The target is an ArnR1-like winged helix-turn-helix domain-containing protein from a Candidatus Verstraetearchaeota archaeon. The site spans a helical face and a neighbouring strand and loop, and the binder is an antibody Fv, numbered sequentially along each chain. All structures and binding outcomes here are computed, not measured.

Target: MAEESEDVKKAIEYLNEYWSVGILRFFSDLKMMGVSDPKAVLRALVEKGYVELTSSGVVNATDKLPKVKKAKTLADLLGF

Starting Fv: VH: QVQLKESGPGLVAPSQSLSITCTVSGFSLTDYSVNWVRQPPGKGLEWLGMILYDGSTGYNSALKSRLSISKDNSKSQVFLKMNSLHTDDTARYYCAREQYNSMRYWGQGTTLTVSS VL: DIQMTQSPASLSASVGETVTITCRASGNPNFFLAWYQQKQGKSPQLLVYYMLLLRDGVPSRFSGSGSGTQYSLKINSLQPEDFGSYYCQHSYGSTRTFGGGTKLEIK

At the outset, light-chain CDR-L1 lies against the target's L53–G57 stretch, CDR-L2 covers the helix carrying K39 and R43, and heavy-chain CDR-H3 reaches V46 and E47.

For light-chain F31I/F32K, the interface is predicted to bind worse. In CDR-L1, F31 lies across target I23, L53 and S55–G57. Isoleucine keeps the backbone hydrogen bond to S55 but loses the packing on I23, S55 and S56, while K32 gives up T54. The lost ring surface probably matters, though either swap could be responsible.

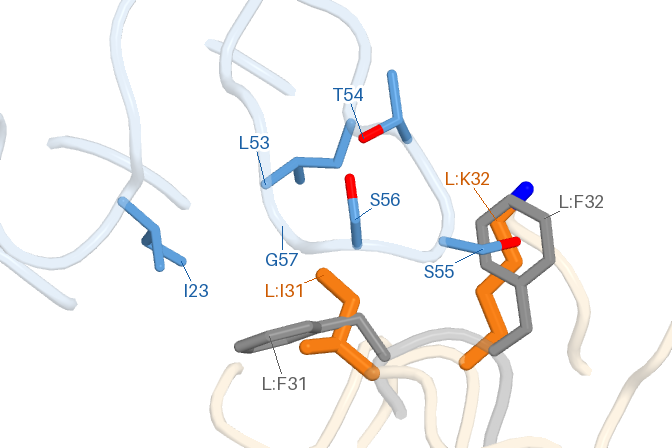
Light-chain F31I/F32K beside target I23 and L53–G57, with old side chains gray, new ones orange and target residues blue. Each close-up shows one of several predicted models, with close polar atoms joined by dashes; some don't hold up in repeat predictions, and the text doesn't count them.

Heavy-chain Y100H has the predicted advantage over the starting design and is carried forward. This CDR-H3 tyrosine rests on target V46 and hydrogen-bonds to its backbone. Histidine keeps only the packing, so that bond seems dispensable, but the contacts don't explain the gain.

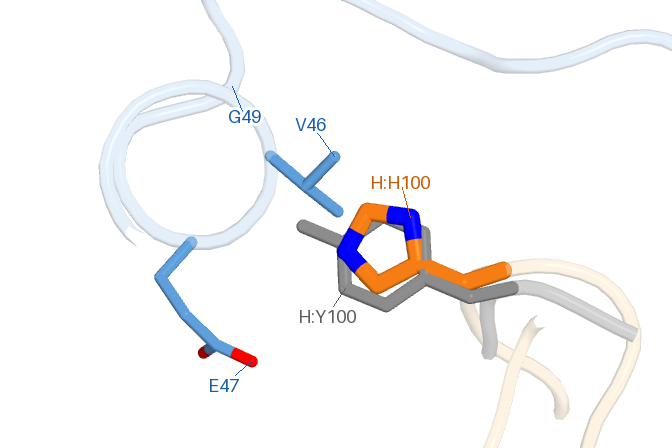
Heavy-chain Y100H with target V46, E47 and G49.

With light-chain F31T, the hold on the target is expected to loosen sharply. The complex can no longer be modelled with confidence. Threonine is small and polar, and presumably cannot cover target I23 and L53 as the ring does.

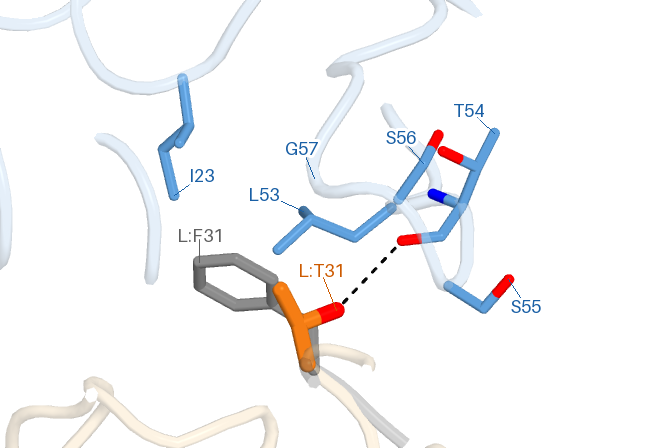
Light-chain F31T with target I23 and L53–G57.

The mutant bearing light-chain F31L/L52T/L54I/R55W is predicted to engage far less tightly than the best design so far. No reliable placement emerges. It removes the ring at 31, shortens the side chain against target K39, and alters CDR-L2 where its backbone bonds to R43. The blame can't be apportioned.

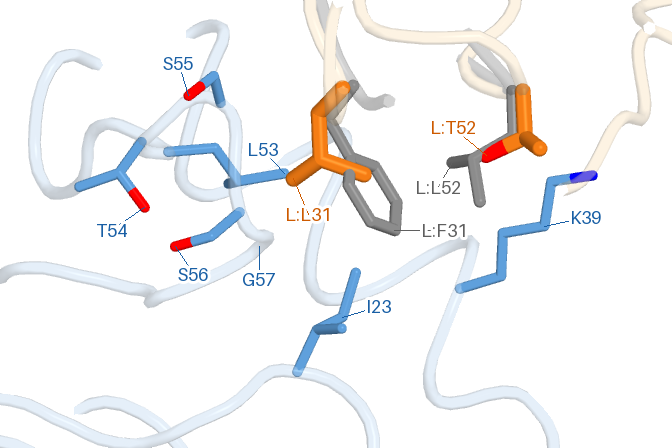
Light-chain F31L and L52T, overlaid on the earlier pose, with target I23, K39 and L53–G57.

Light-chain Y50G brings a large loss in predicted affinity. Y50, in CDR-L2, sits on target V46 and L53 and here also hydrogen-bonds to the latter's backbone. Glycine leaves the binding mode uncertain, plausibly because nothing now fills the space between helix and strand.

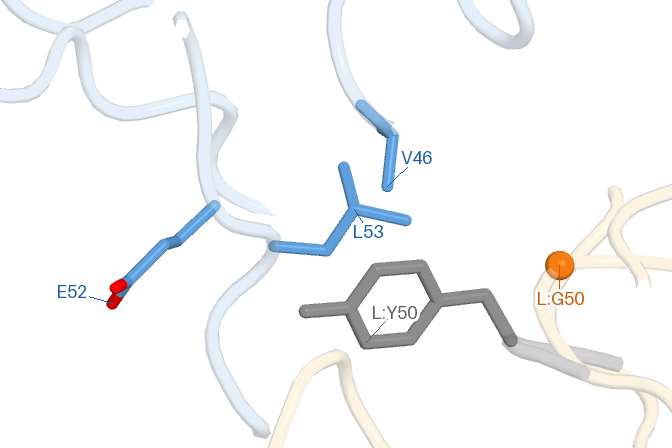
Light-chain Y50G with target V46, E52 and L53.

For light-chain N30S/R55D, the modelled interface binds better, and both swaps are kept. Before and after, these positions only graze target S55 and R43, respectively. The new contacts arise elsewhere: heavy-chain H100 hydrogen-bonds to target E47, light-chain F32 reaches target L53, and light-chain L52 meets target F27. The benefit may therefore be indirect.

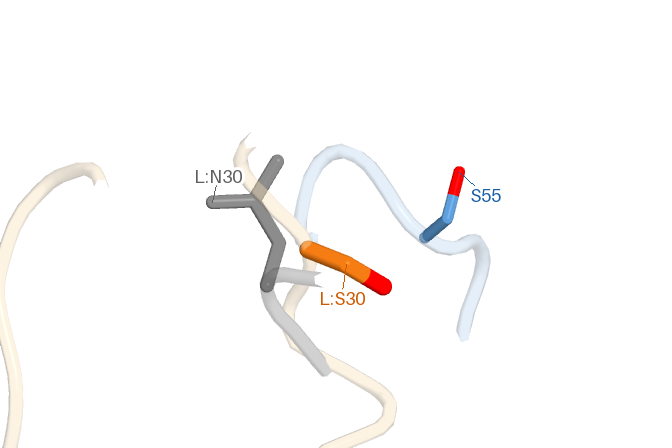
Light-chain N30S with target S55.

Set light-chain P29L/S30D/Y50F/L52Y against the best design so far, and the predicted advantage lies heavily with the latter. The mutant finds no convincing orientation. Positions 29 and 30 only skim target S55, so I suspect the lost hydroxyl at 50, or the added bulk at 52 against target F27 and K39, but neither is isolated.

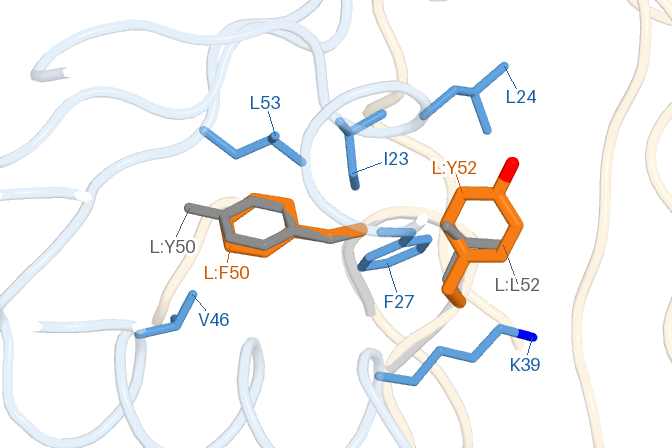
Light-chain L52Y and Y50F, overlaid on the earlier pose, with target I23, L24, F27, K39, V46 and L53.

Given heavy-chain Q99R with light-chain L52F, the predicted hold loosens greatly. Locally it looks attractive: R99 makes a salt bridge with target E47, which glutamine hardly reached, and F52 adds target I23 to F27 and K39. But heavy-chain H100 loses its bond to E47, and light-chain F31 comes off target L53. The new contacts may come at the expense of the surrounding fit.

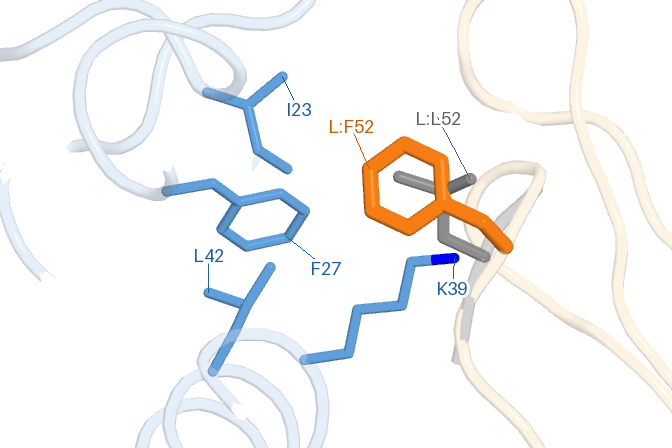
Light-chain L52F with target I23, F27, K39 and L42.

The mutant bearing light-chain S30N/F32I/Y49G/D56Y is predicted to engage much less tightly than the best design so far. Its position on the target is unresolved. Glycine cannot make framework Y49's hydrogen bond to target E47, and isoleucine replaces the ring lying on target L53–S55. Either could be costly, whereas the old residues at 30 and 56 make only glancing contact.

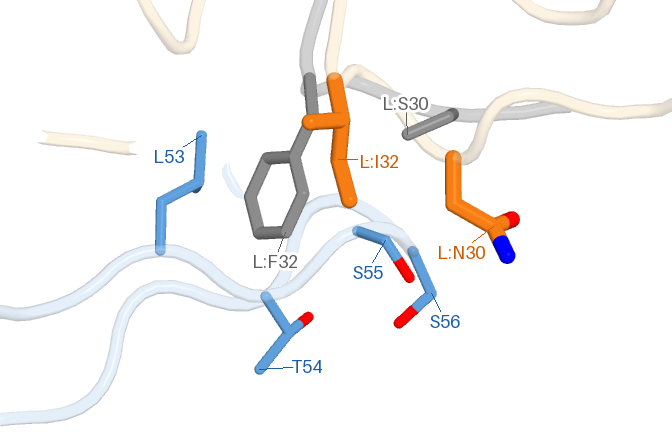
Light-chain F32I and S30N, overlaid on the earlier pose, with target L53–S56.

Light-chain Y50L gives a steep drop in predicted affinity. As with glycine, no trustworthy complex forms in the model. Grease alone is apparently not enough against target V46 and L53; tyrosine's flat ring, reach or hydroxyl seems to be needed.

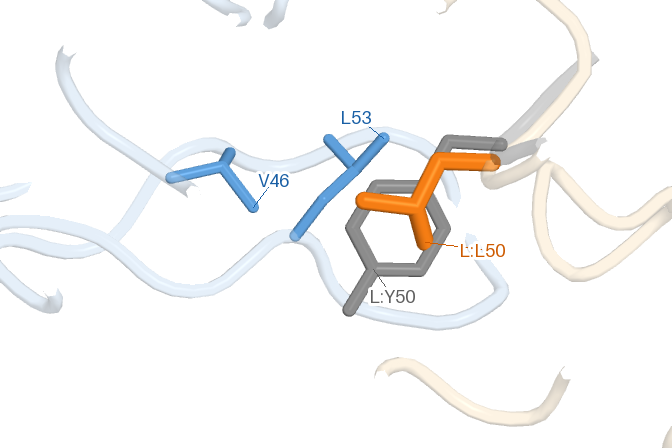
Light-chain Y50L with target V46 and L53.

For heavy-chain Y53K with light-chain F31L, the computed interface binds worse. Heavy-chain position 53, in CDR-H2, has no persistent target contact as either residue. Light-chain L31 keeps most of phenylalanine's contacts, including the backbone bond, but loses target S56. That makes it the likelier culprit, though the lysine could act indirectly.

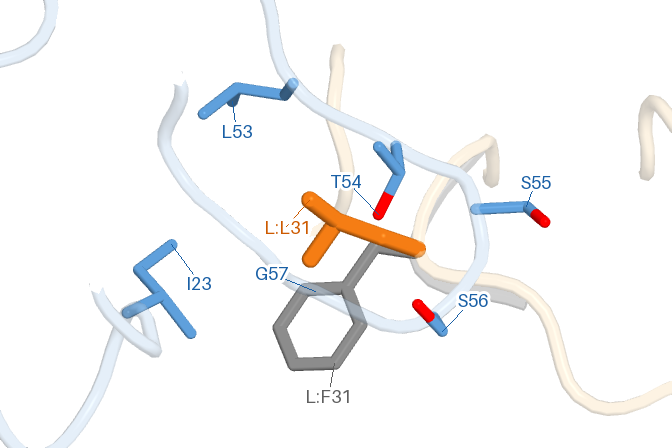
Light-chain F31L with target I23 and L53–G57.

Between light-chain P29G/F31Y/F32H/D55R and the best design so far, the predicted advantage goes to the mutant, which takes over. Y31 preserves phenylalanine's contacts. H32 trades packing on target L53 for hydrogen bonds to the L53 and S55 backbone, while still lying on T54 and S55. A polar ring suits such an exposed backbone, though the swaps share the credit. G29 and the restored R55 stay peripheral. Elsewhere, light-chain L53 gains target V46, while the heavy-chain H100 bond to E47 and the light-chain L52 contact with F27 disappear.

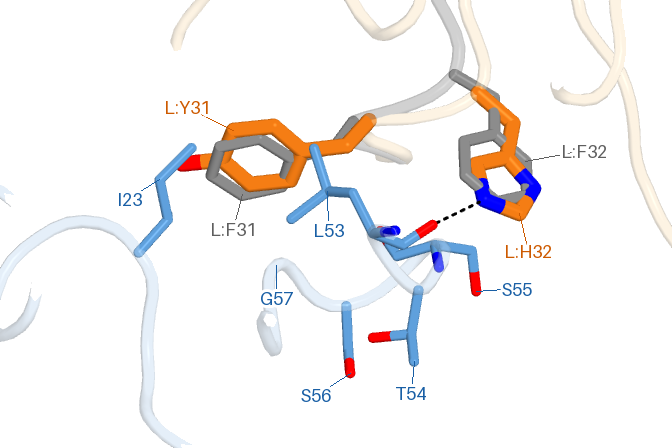
Light-chain F31Y and F32H with target I23 and L53–G57.

With light-chain D56Y, the hold is expected to tighten, and the swap is retained. Aspartate merely brushes target R43, whereas tyrosine lies against both R43 and E47. A ring can cover these long charged side chains, and removing a negative charge near E47 may also help. Its earlier appearance alongside S30N/F32I/Y49G was thus a poor guide to its effect alone.

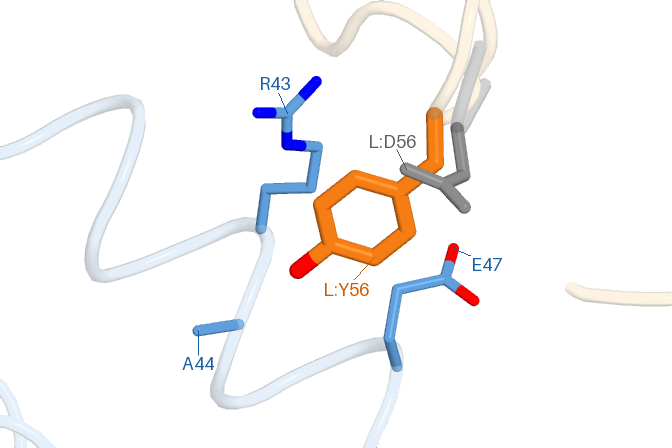
Light-chain D56Y with target R43, A44 and E47.

The mutant bearing light-chain H32M/Y50W/L53R/Y56F is predicted to engage far less tightly than the best design so far. The model cannot settle on a pose. Methionine lacks histidine's hydrogen-bonding groups, tryptophan may crowd target V46 and L53, and arginine puts positive charge beside target K39 and R43. Position 56 also loses its hydroxyl. Any of these could contribute.

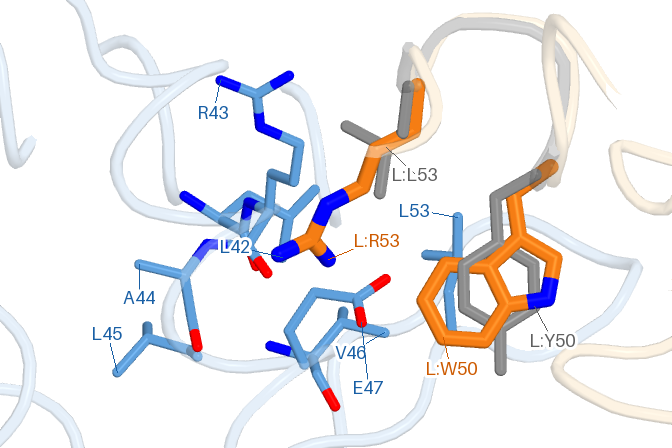
Light-chain Y50W and L53R, overlaid on the earlier pose, with target L42–E47 and L53.

Light-chain H32Y leaves predicted affinity about level, so histidine stays. Tyrosine makes the same backbone bonds to target L53 and S55 and the same packing on T54 and S55, suggesting that either polar ring serves. Light-chain L52 regains target F27 without evident benefit.

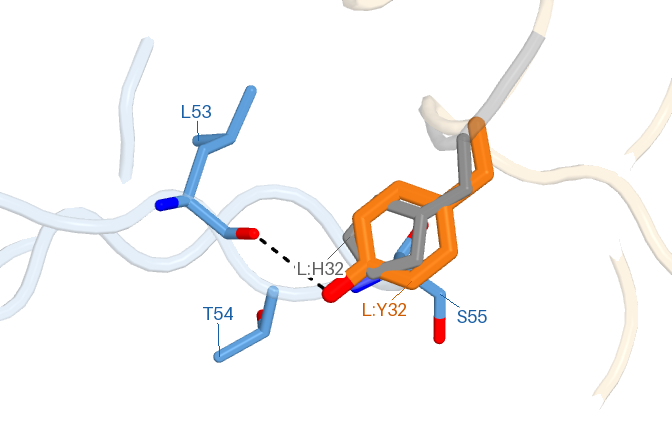
Light-chain H32Y with target L53, T54 and S55.

The best design overall carries heavy-chain Y100H and light-chain P29G/N30S/F31Y/F32H/D56Y. It is predicted to bind far better than the start, with a confidently modelled interface.

Final Fv: VH: QVQLKESGPGLVAPSQSLSITCTVSGFSLTDYSVNWVRQPPGKGLEWLGMILYDGSTGYNSALKSRLSISKDNSKSQVFLKMNSLHTDDTARYYCAREQHNSMRYWGQGTTLTVSS VL: DIQMTQSPASLSASVGETVTITCRASGNGSYHLAWYQQKQGKSPQLLVYYMLLLRYGVPSRFSGSGSGTQYSLKINSLQPEDFGSYYCQHSYGSTRTFGGGTKLEIK

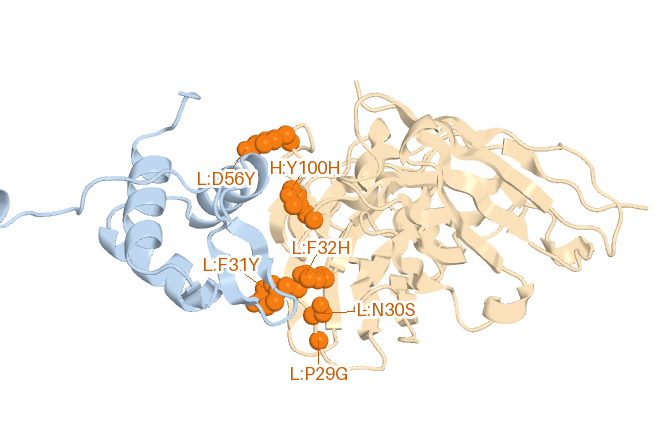
The final complex, with the target pale blue, the binder pale orange and side chains that differ from the start as orange spheres.

For this target, the predictions favor an aromatic light-chain surface. Position 31 wants phenylalanine or tyrosine over target I23 and L53–G57, and position 32 does well with histidine or tyrosine bonding to the target backbone. Keep tyrosine at 50 against target V46 and L53, and put another at 56 on R43 and E47. Light-chain leucines 52 and 53 cover target K39, L42 and R43, and the backbone of light-chain L54 bonds to R43, though these were changed only in combinations.

Target E47 is met by light-chain Y49's hydrogen bond and heavy-chain R104's salt bridge, the latter never varied. At heavy-chain 100, histidine is favored over tyrosine against target V46.

The predictions argue against small or aliphatic residues at light-chain 31 and 50 and, less certainly, against rings at light-chain 52, arginine at light-chain 53 or heavy-chain 99, and removing light-chain Y49. An extra contact is not in itself a sign of better predicted binding.